# A minibinder for a strand edge and helix face of 3-dehydroquinate dehydratase

This site on 3-dehydroquinate dehydratase from Thermotoga maritima poses a problem in two parts. The edge of a β-strand offers backbone groups for hydrogen bonding, while a neighboring helix mixes nonpolar side chains with charged ones. A binder must complement both surfaces with a single fold.

Target sequence: MKVLVVNGPNLNMLGKRDKNIYGNFSHEDLVKMIEDWGRKNGVEVEVFQSNHEGKILDRLHRLDFDGLVINPGAFTHYSYAIRDALEIVKVPKVEVHISNIHRREEFRRRSVTAEVCDGQISGLGVYGYLLALEYIKKKLEELT

Starting binder: QYPINVYLKLDDEDMELEILELALKEYIGEDETDEYMEEHPDEDKREALLYLAERHGINVNLQ

Folding the sequences together gives this model.
């Protein structure tokens, strides 16, 4: 089974932003953590990051994965283009956020993209990615 | 020191609780989480997990 992890805008700069919100954990560290999880669990994983909405759409449109974890960054709050692409994706999918977006500015509490996902995990730091992967693995195992 | 604030919502309620339990094992510890659940086998699992989280300063929103 293959799970795609999509990281949206600015997540390539993880570890170089406000450490009180995001910690000292880099995007490279995140990729290694996800890849290590994949090896330990017998799951093929791919991490894709882009700051470009259209490239995220194009990657999702390949439909060559059995599950999806997505952190859309700021696109979370306003990208109906990504929302519509996520609706096309018919596999288990979970939205994640490193910080708890529901405790920040009011405009950041709205997610237009999570509405078409299986759910959202927010505020558990980078561990939220592993929790999303565990959910997806369990859902895929139910289908077999 | 500072409370951990978590939003966790998944369409599958049984899996939502399993994932919440995994999260608590990471932040509280596997042994303490397992011991608490074993000592309270008749409690509603959702209520037990939310109480355990609150006791450790983890505010969980499941809505």
């Amino acid at each position: 089974m293959k799970v795609l992890v999509v990281n949206g805008p600015n997540l390539n700069m993880l570890g170089k932003r406000d450490k009180n919100i995001y910690g000292n954990f880099s995007h490279e560290d995140l990729v290694k953590m996800i890849e290590d999880w994949g090896r330990k669990n017998g799951v093929e994983v791919e991490v894709f990051q882009s700051n470009h909405e259209g490239k995220i759409l194009d990657r999702l449109h390949r439909l060559d994965f059995d599950g999806l974890v997505i952190n859309p960054g700021a696109f979370t709050h306003y990208s109906y283009a990504i929302r519509d692409a996520l609706e096309i994706v018919k596999v288990p999918k979970v939205e994640v956020h490193i910080s708890n977006i529901h405790r920040r500015e009011e405009f950041r509490r709205r997610s237009v993209t999570a509405e078409v996902c299986d759910g959202q995990i927010s505020g558990l730091g980078v561990y939220g990615y592993l929790l999303a992967l565990e959910y997806i693995k369990k859902k895929l195992e139910e289908l077999t | 020191q500072y409370p951990i604030n978590v939003y966790l919502k998944l369409d599958d309620e049984d899996m939502e609780l399993e994932i919440l339990e995994l999260a608590l094992k990471e932040y509280i510890g596997e042994d303490e989480t397992d011991e608490y659940m074993e000592e309270h086998p008749d409690e509603d699992k959702r209520e037990a997990l939310l109480y355990l989280a609150e006791r450790h300063g983890i505010n969980v929103n499941l809505q």

The binder has 63 residues, so every higher number below belongs to the target. At the outset, its first strand and the following loop pair with target residues D118 to S122, and its first helix lies across the target surface from L124 to E142. Each mutant is made from, and compared with, the incumbent, the best design so far. All structures here are predicted, and the binding outcomes are computed from them, not measured.

## 1. Position 7

Substituting Y to T at position 7 leaves predicted binding about the same. This strand residue gives up its ring contacts with target H102 and Q120, keeps its backbone pairing with S122, and adds hydrogen bonds to E106 and S122. The polar gains may offset the lost packing. Y7 stays.

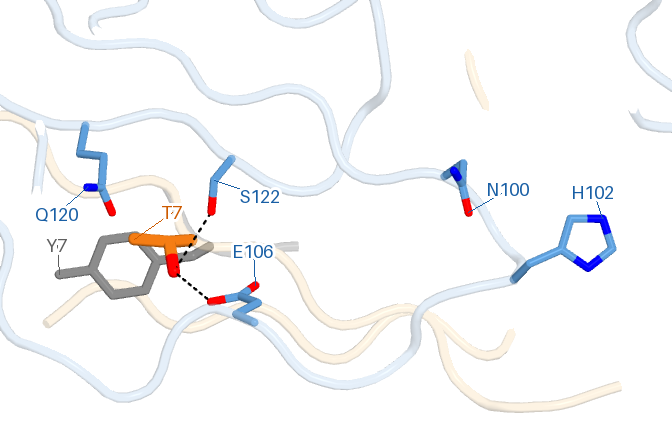
Y to T at position 7, with the old side chain gray, the new one orange, and target residues including H102, E106 and S122 blue. Dashes in these pictures mark polar contacts in a single prediction; the text follows the consensus of the predictions, so the two can differ.

## 2. Position 11

With D to K at position 11, computed binding goes up slightly. This loop residue still pairs with and rests against target D118, and now also hydrogen-bonds to the backbone of C117. Replacing a negative charge with a positive one beside an aspartate plausibly helps. The mutant becomes the incumbent.

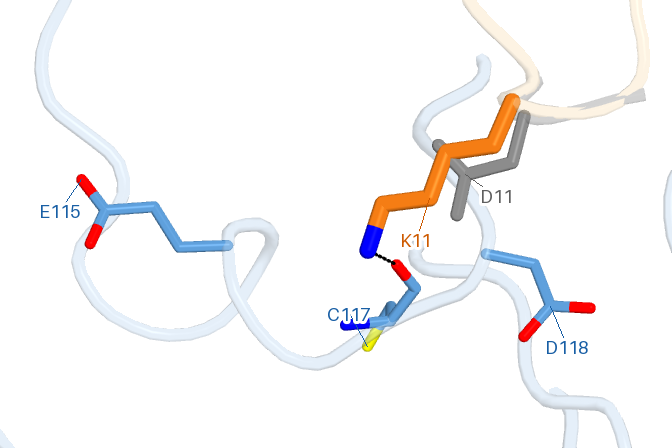
D to K at position 11, beside target E115, C117 and D118.

## 3. Position 26

Predicted binding is essentially unchanged by E to V at position 26. Either side chain reaches from the first helix to target Y127, suggesting that this contact needs no carboxylate. Some contacts near the binder's N-terminus rearrange, and the incumbent keeps E26.

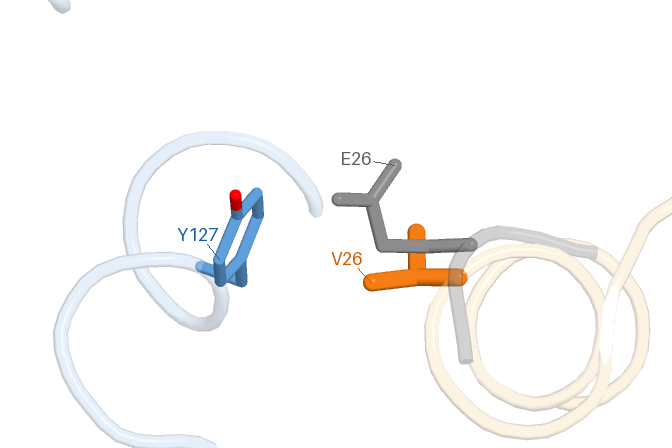
E to V at position 26, beside target Y127.

## 4. Position 6

The substitution V to L at position 6 makes little difference to computed binding. Both aliphatic residues meet target L124 from the loop before the strand. Binder L8 gains contact with target I121, but binder L10 and I19 lose theirs with V94 and E134, respectively. V6 is retained.

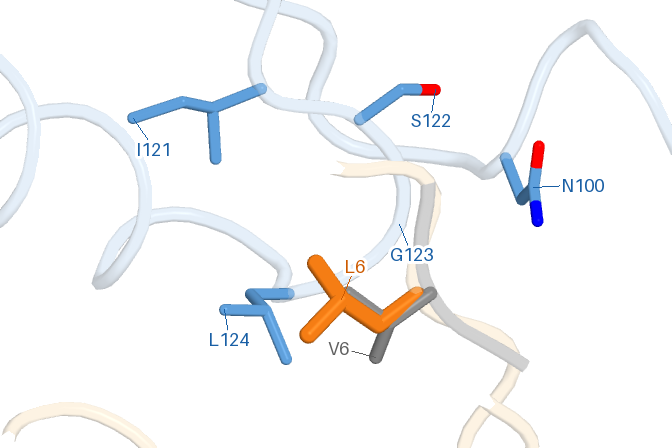
V to L at position 6, with target N100 and I121 through L124.

## 5. Position 5

After N to S at position 5, predicted binding holds steady. The shorter loop residue keeps the backbone hydrogen bond to target N100 and adds another bond to it, while its packing shifts from R103 to N100. The exchange appears even, and N5 remains.

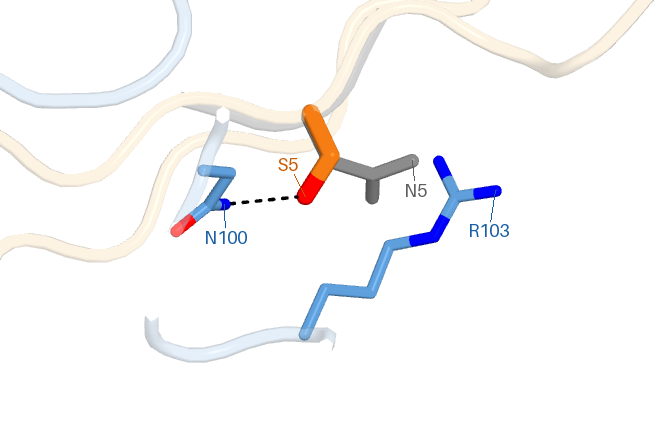
N to S at position 5, near target N100 and R103.

## 6. Position 23

Predicted binding is improved by A to M at position 23. From the first helix, alanine reaches only target L131, whereas the long, flexible methionine spans L124 and L131, probably burying more nonpolar surface. Nearby, binder L22 gains contact with L131, and binder Y27 meets Y127 while losing its hydrogen bond to the L124 backbone. M23 is carried forward.

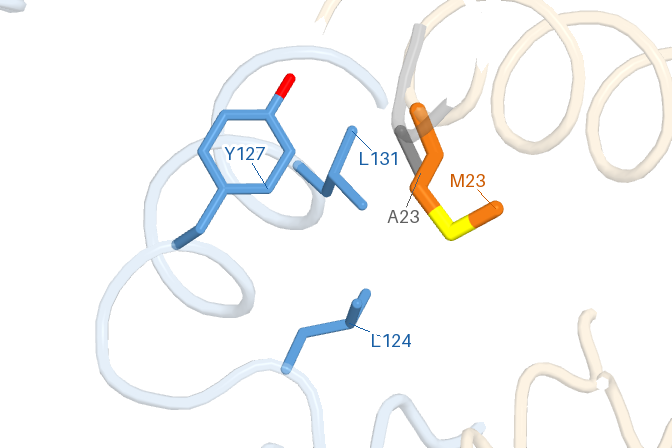
A to M at position 23, among target L124, Y127 and L131.

## 7. Positions 6 and 26

When V to L at position 6 is combined with E to I at position 26, computed binding goes down sharply. L6 still meets target L124, but I26 leaves Y127 and only grazes L131. Binder Y27 also loses Y127. Since L6 is tolerated in mutant 4, suspicion falls on I26, although the background now includes M23 and neither substitution is isolated here. The incumbent stands.

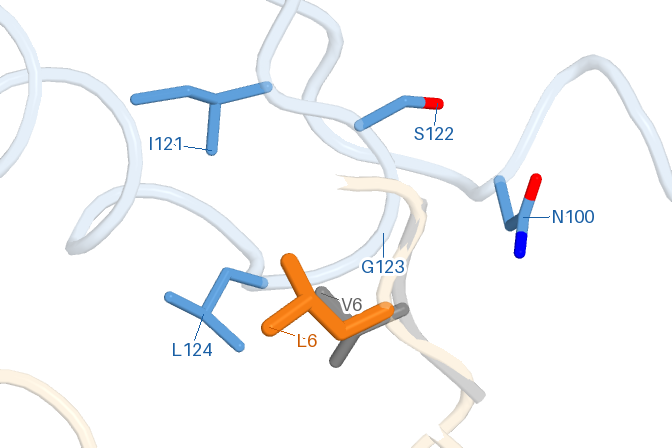
V to L at position 6 in the double mutant, with target N100 and I121 through L124.

## 8. Position 27

Changing Y to I at position 27 leaves predicted binding much as it is. The tyrosine lies against target L124 and Y127, while isoleucine merely brushes L124. The ring's contacts therefore seem dispensable in this background, though the incumbent keeps Y27.

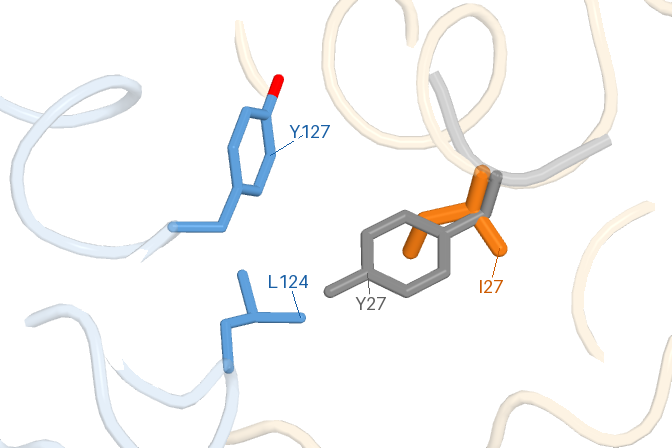
Y to I at position 27, near target L124 and Y127.

## 9. Position 15

Computed binding goes up with M to I at position 15. Both helix residues sit against target Y135, K138 and K139, where a ring and two lysine stems offer nonpolar surface. Binder L10 now reaches I121, and binder D12 touches and hydrogen-bonds to Y135, although K11 and L22 lose contacts. The more compact isoleucine may let this region settle closer. I15 joins the incumbent.

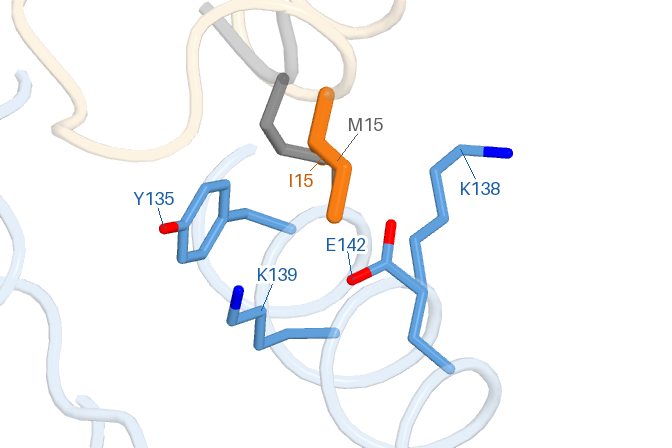
M to I at position 15, with target Y135, K138, K139 and E142.

## 10. Position 4

With I to H at position 4, predicted binding is improved. Isoleucine scarcely reaches target G123, and histidine has no persistent partner on the target. The neighboring binder P3 comes to rest on L124, but the contacts do not clearly explain the gain. H4 is kept.

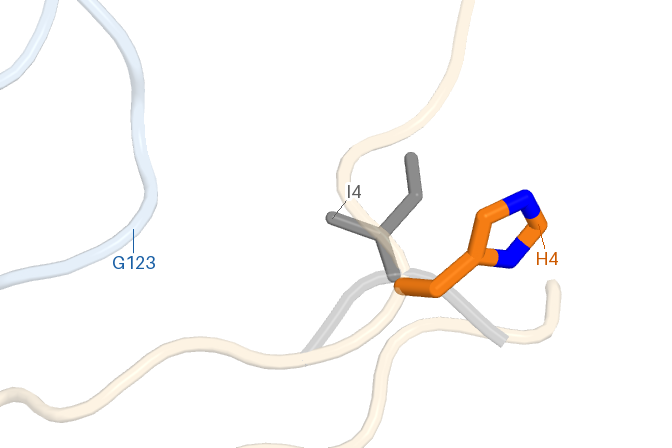
I to H at position 4, near target G123.

## 11. Position 6

The substitution V to Y at position 6 greatly reduces predicted binding. Tyrosine touches target G123 as well as L124, and the surrounding loop rearranges. Binder Y2 and H4 gain hydrogen bonds, while P3 loses its packing against L124 and N5 against R103. The ring may be too bulky for the loop's previous arrangement. V6 stays.

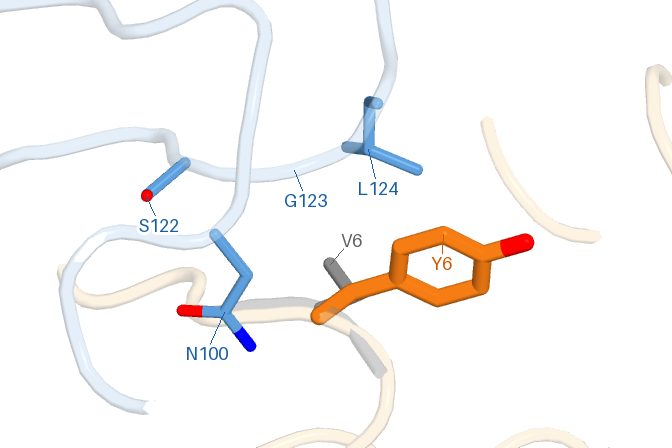
V to Y at position 6, beside target N100, S122, G123 and L124.

## 12. Position 18

Computed binding hardly moves with E to D at position 18. The shorter acid still touches target K138 but no longer forms a salt bridge with it. That ion pair apparently contributes little, as is common where water competes for the charges. The incumbent retains E18.

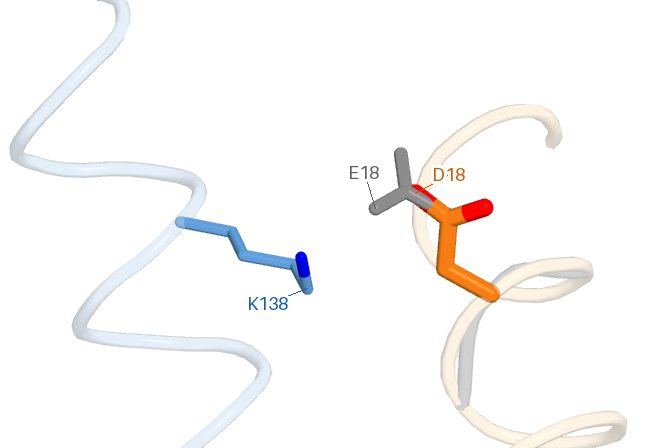
E to D at position 18, beside target K138.

## 13. Positions 5 and 10

Together, N to W at position 5 and L to M at position 10 leave predicted binding about level. W5 preserves the backbone bond to target N100 and the contact with R103. M10 occupies leucine's place among V94, G119, I121 and Y135. Each seems to do its predecessor's job, and neither is adopted.

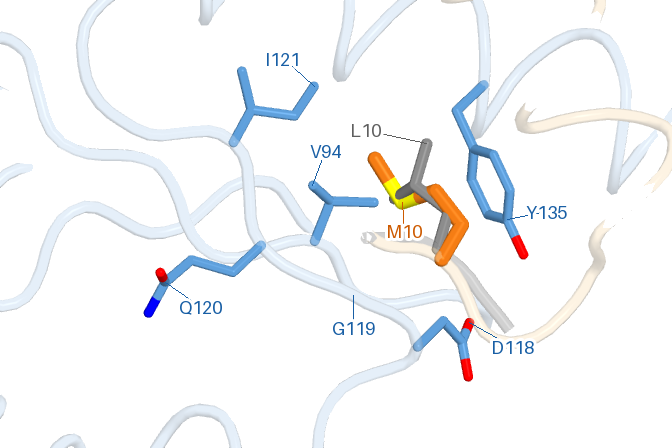
L to M at position 10, among target V94, G119, I121 and Y135.

## 14. Position 5

Made on the present incumbent, N to S at position 5 has no appreciable effect on computed binding. Serine adds hydrogen bonds to target N100 and R103, while binder P3 loses L124 and binder Y27 loses Y127. The backbone bond to N100, shared by every variant here, may matter more than the side chain. N5 stays.

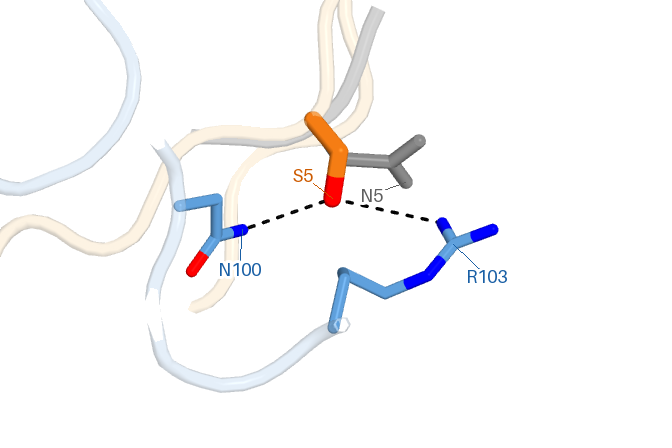
N to S at position 5, with target N100 and R103.

## 15. Positions 9 and 26

Pairing K to T at position 9 with E to S at position 26 leaves predicted binding essentially unchanged. Position 9 bonds to target Q120 through its backbone, which threonine can do equally well. S26 maintains contact with Y127 and adds a hydrogen bond to it. The incumbent is unaltered.

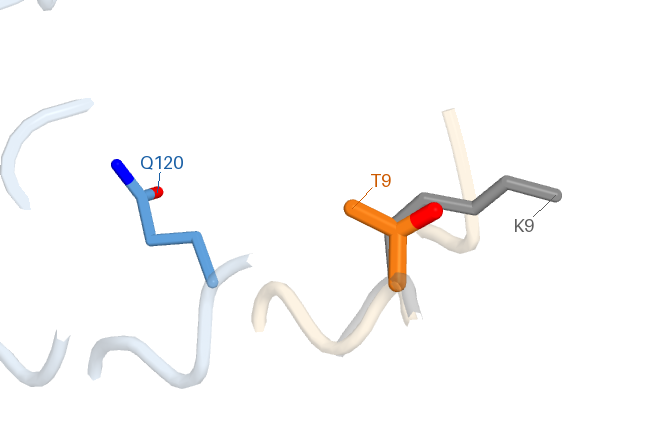
K to T at position 9, opposite target Q120.

## 16. Positions 8 and 45

With L to I at position 8 and K to R at position 45, computed binding goes up slightly. Leucine only skims target Q120 and I121, whereas isoleucine, whose β-branching suits strands, nestles against I121 and L124. Position 45, in the third helix, has no lasting target contact in either form. I8 is the likelier cause, but it is not tested alone. Both are carried forward.

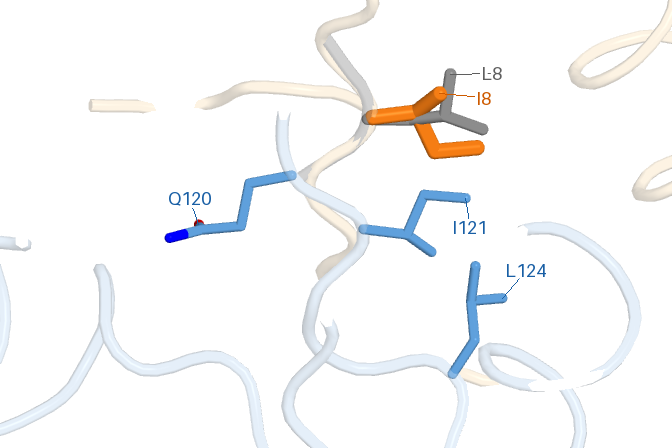
L to I at position 8, with target Q120, I121 and L124.

## 17. Positions 15 and 26

The mutant bearing I to Y at position 15 and E to W at position 26 shows slightly reduced predicted binding. Y15 keeps its target neighbors and adds a hydrogen bond to E142. W26 leaves Y127 for L130, L131 and E134. Meanwhile, binder I8 loses I121 and L124, so the large rings may gain helix contacts at the strand's expense. Their separate effects are unknown, and neither is kept.

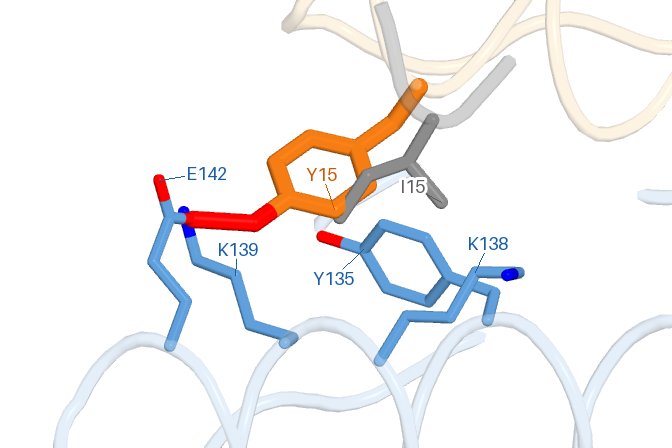
I to Y at position 15, with target Y135, K138, K139 and E142.

## What the target asks of a binder

The best design overall is mutant 16, whose predicted binding is greatly improved over the start. It carries H4, I8, K11, I15, M23 and R45, and its interface is modelled with confidence.

Final binder: QYPHNVYIKLKDEDIELEILELMLKEYIGEDETDEYMEEHPDEDRREALLYLAERHGINVNLQ

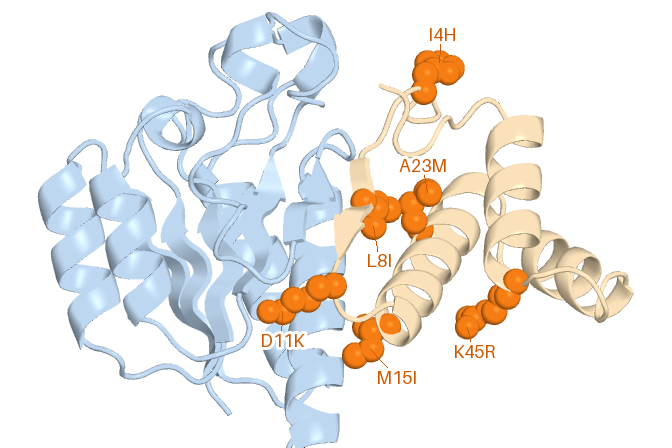
The final complex, with the target pale blue, the binder pale orange, and side chains that differ from the start as orange spheres.

The predictions favor a binder whose backbone pairs with target S122, Q120 and D118 through positions 7, 9 and 11, with lysine slightly preferred to aspartate at 11. Aliphatic side chains accompany this pairing: valine at 6 against L124, isoleucine at 8 against I121 and L124, and leucine at 10 among V94, I121 and Y135. On the binder's helix, they favor methionine at 23 to span target L124 and L131, and compact isoleucine at 15 against Y135. Histidine at 4 is also favored, for unclear reasons.

Positions 5, 7, 9, 18 and 27 tolerate the alternatives tried, and extra hydrogen bonds do not reliably raise computed binding. The predictions argue against tyrosine at 6 and, less certainly because the substitutions come in pairs, against tyrosine at 15 or a residue at 26 that abandons target Y127.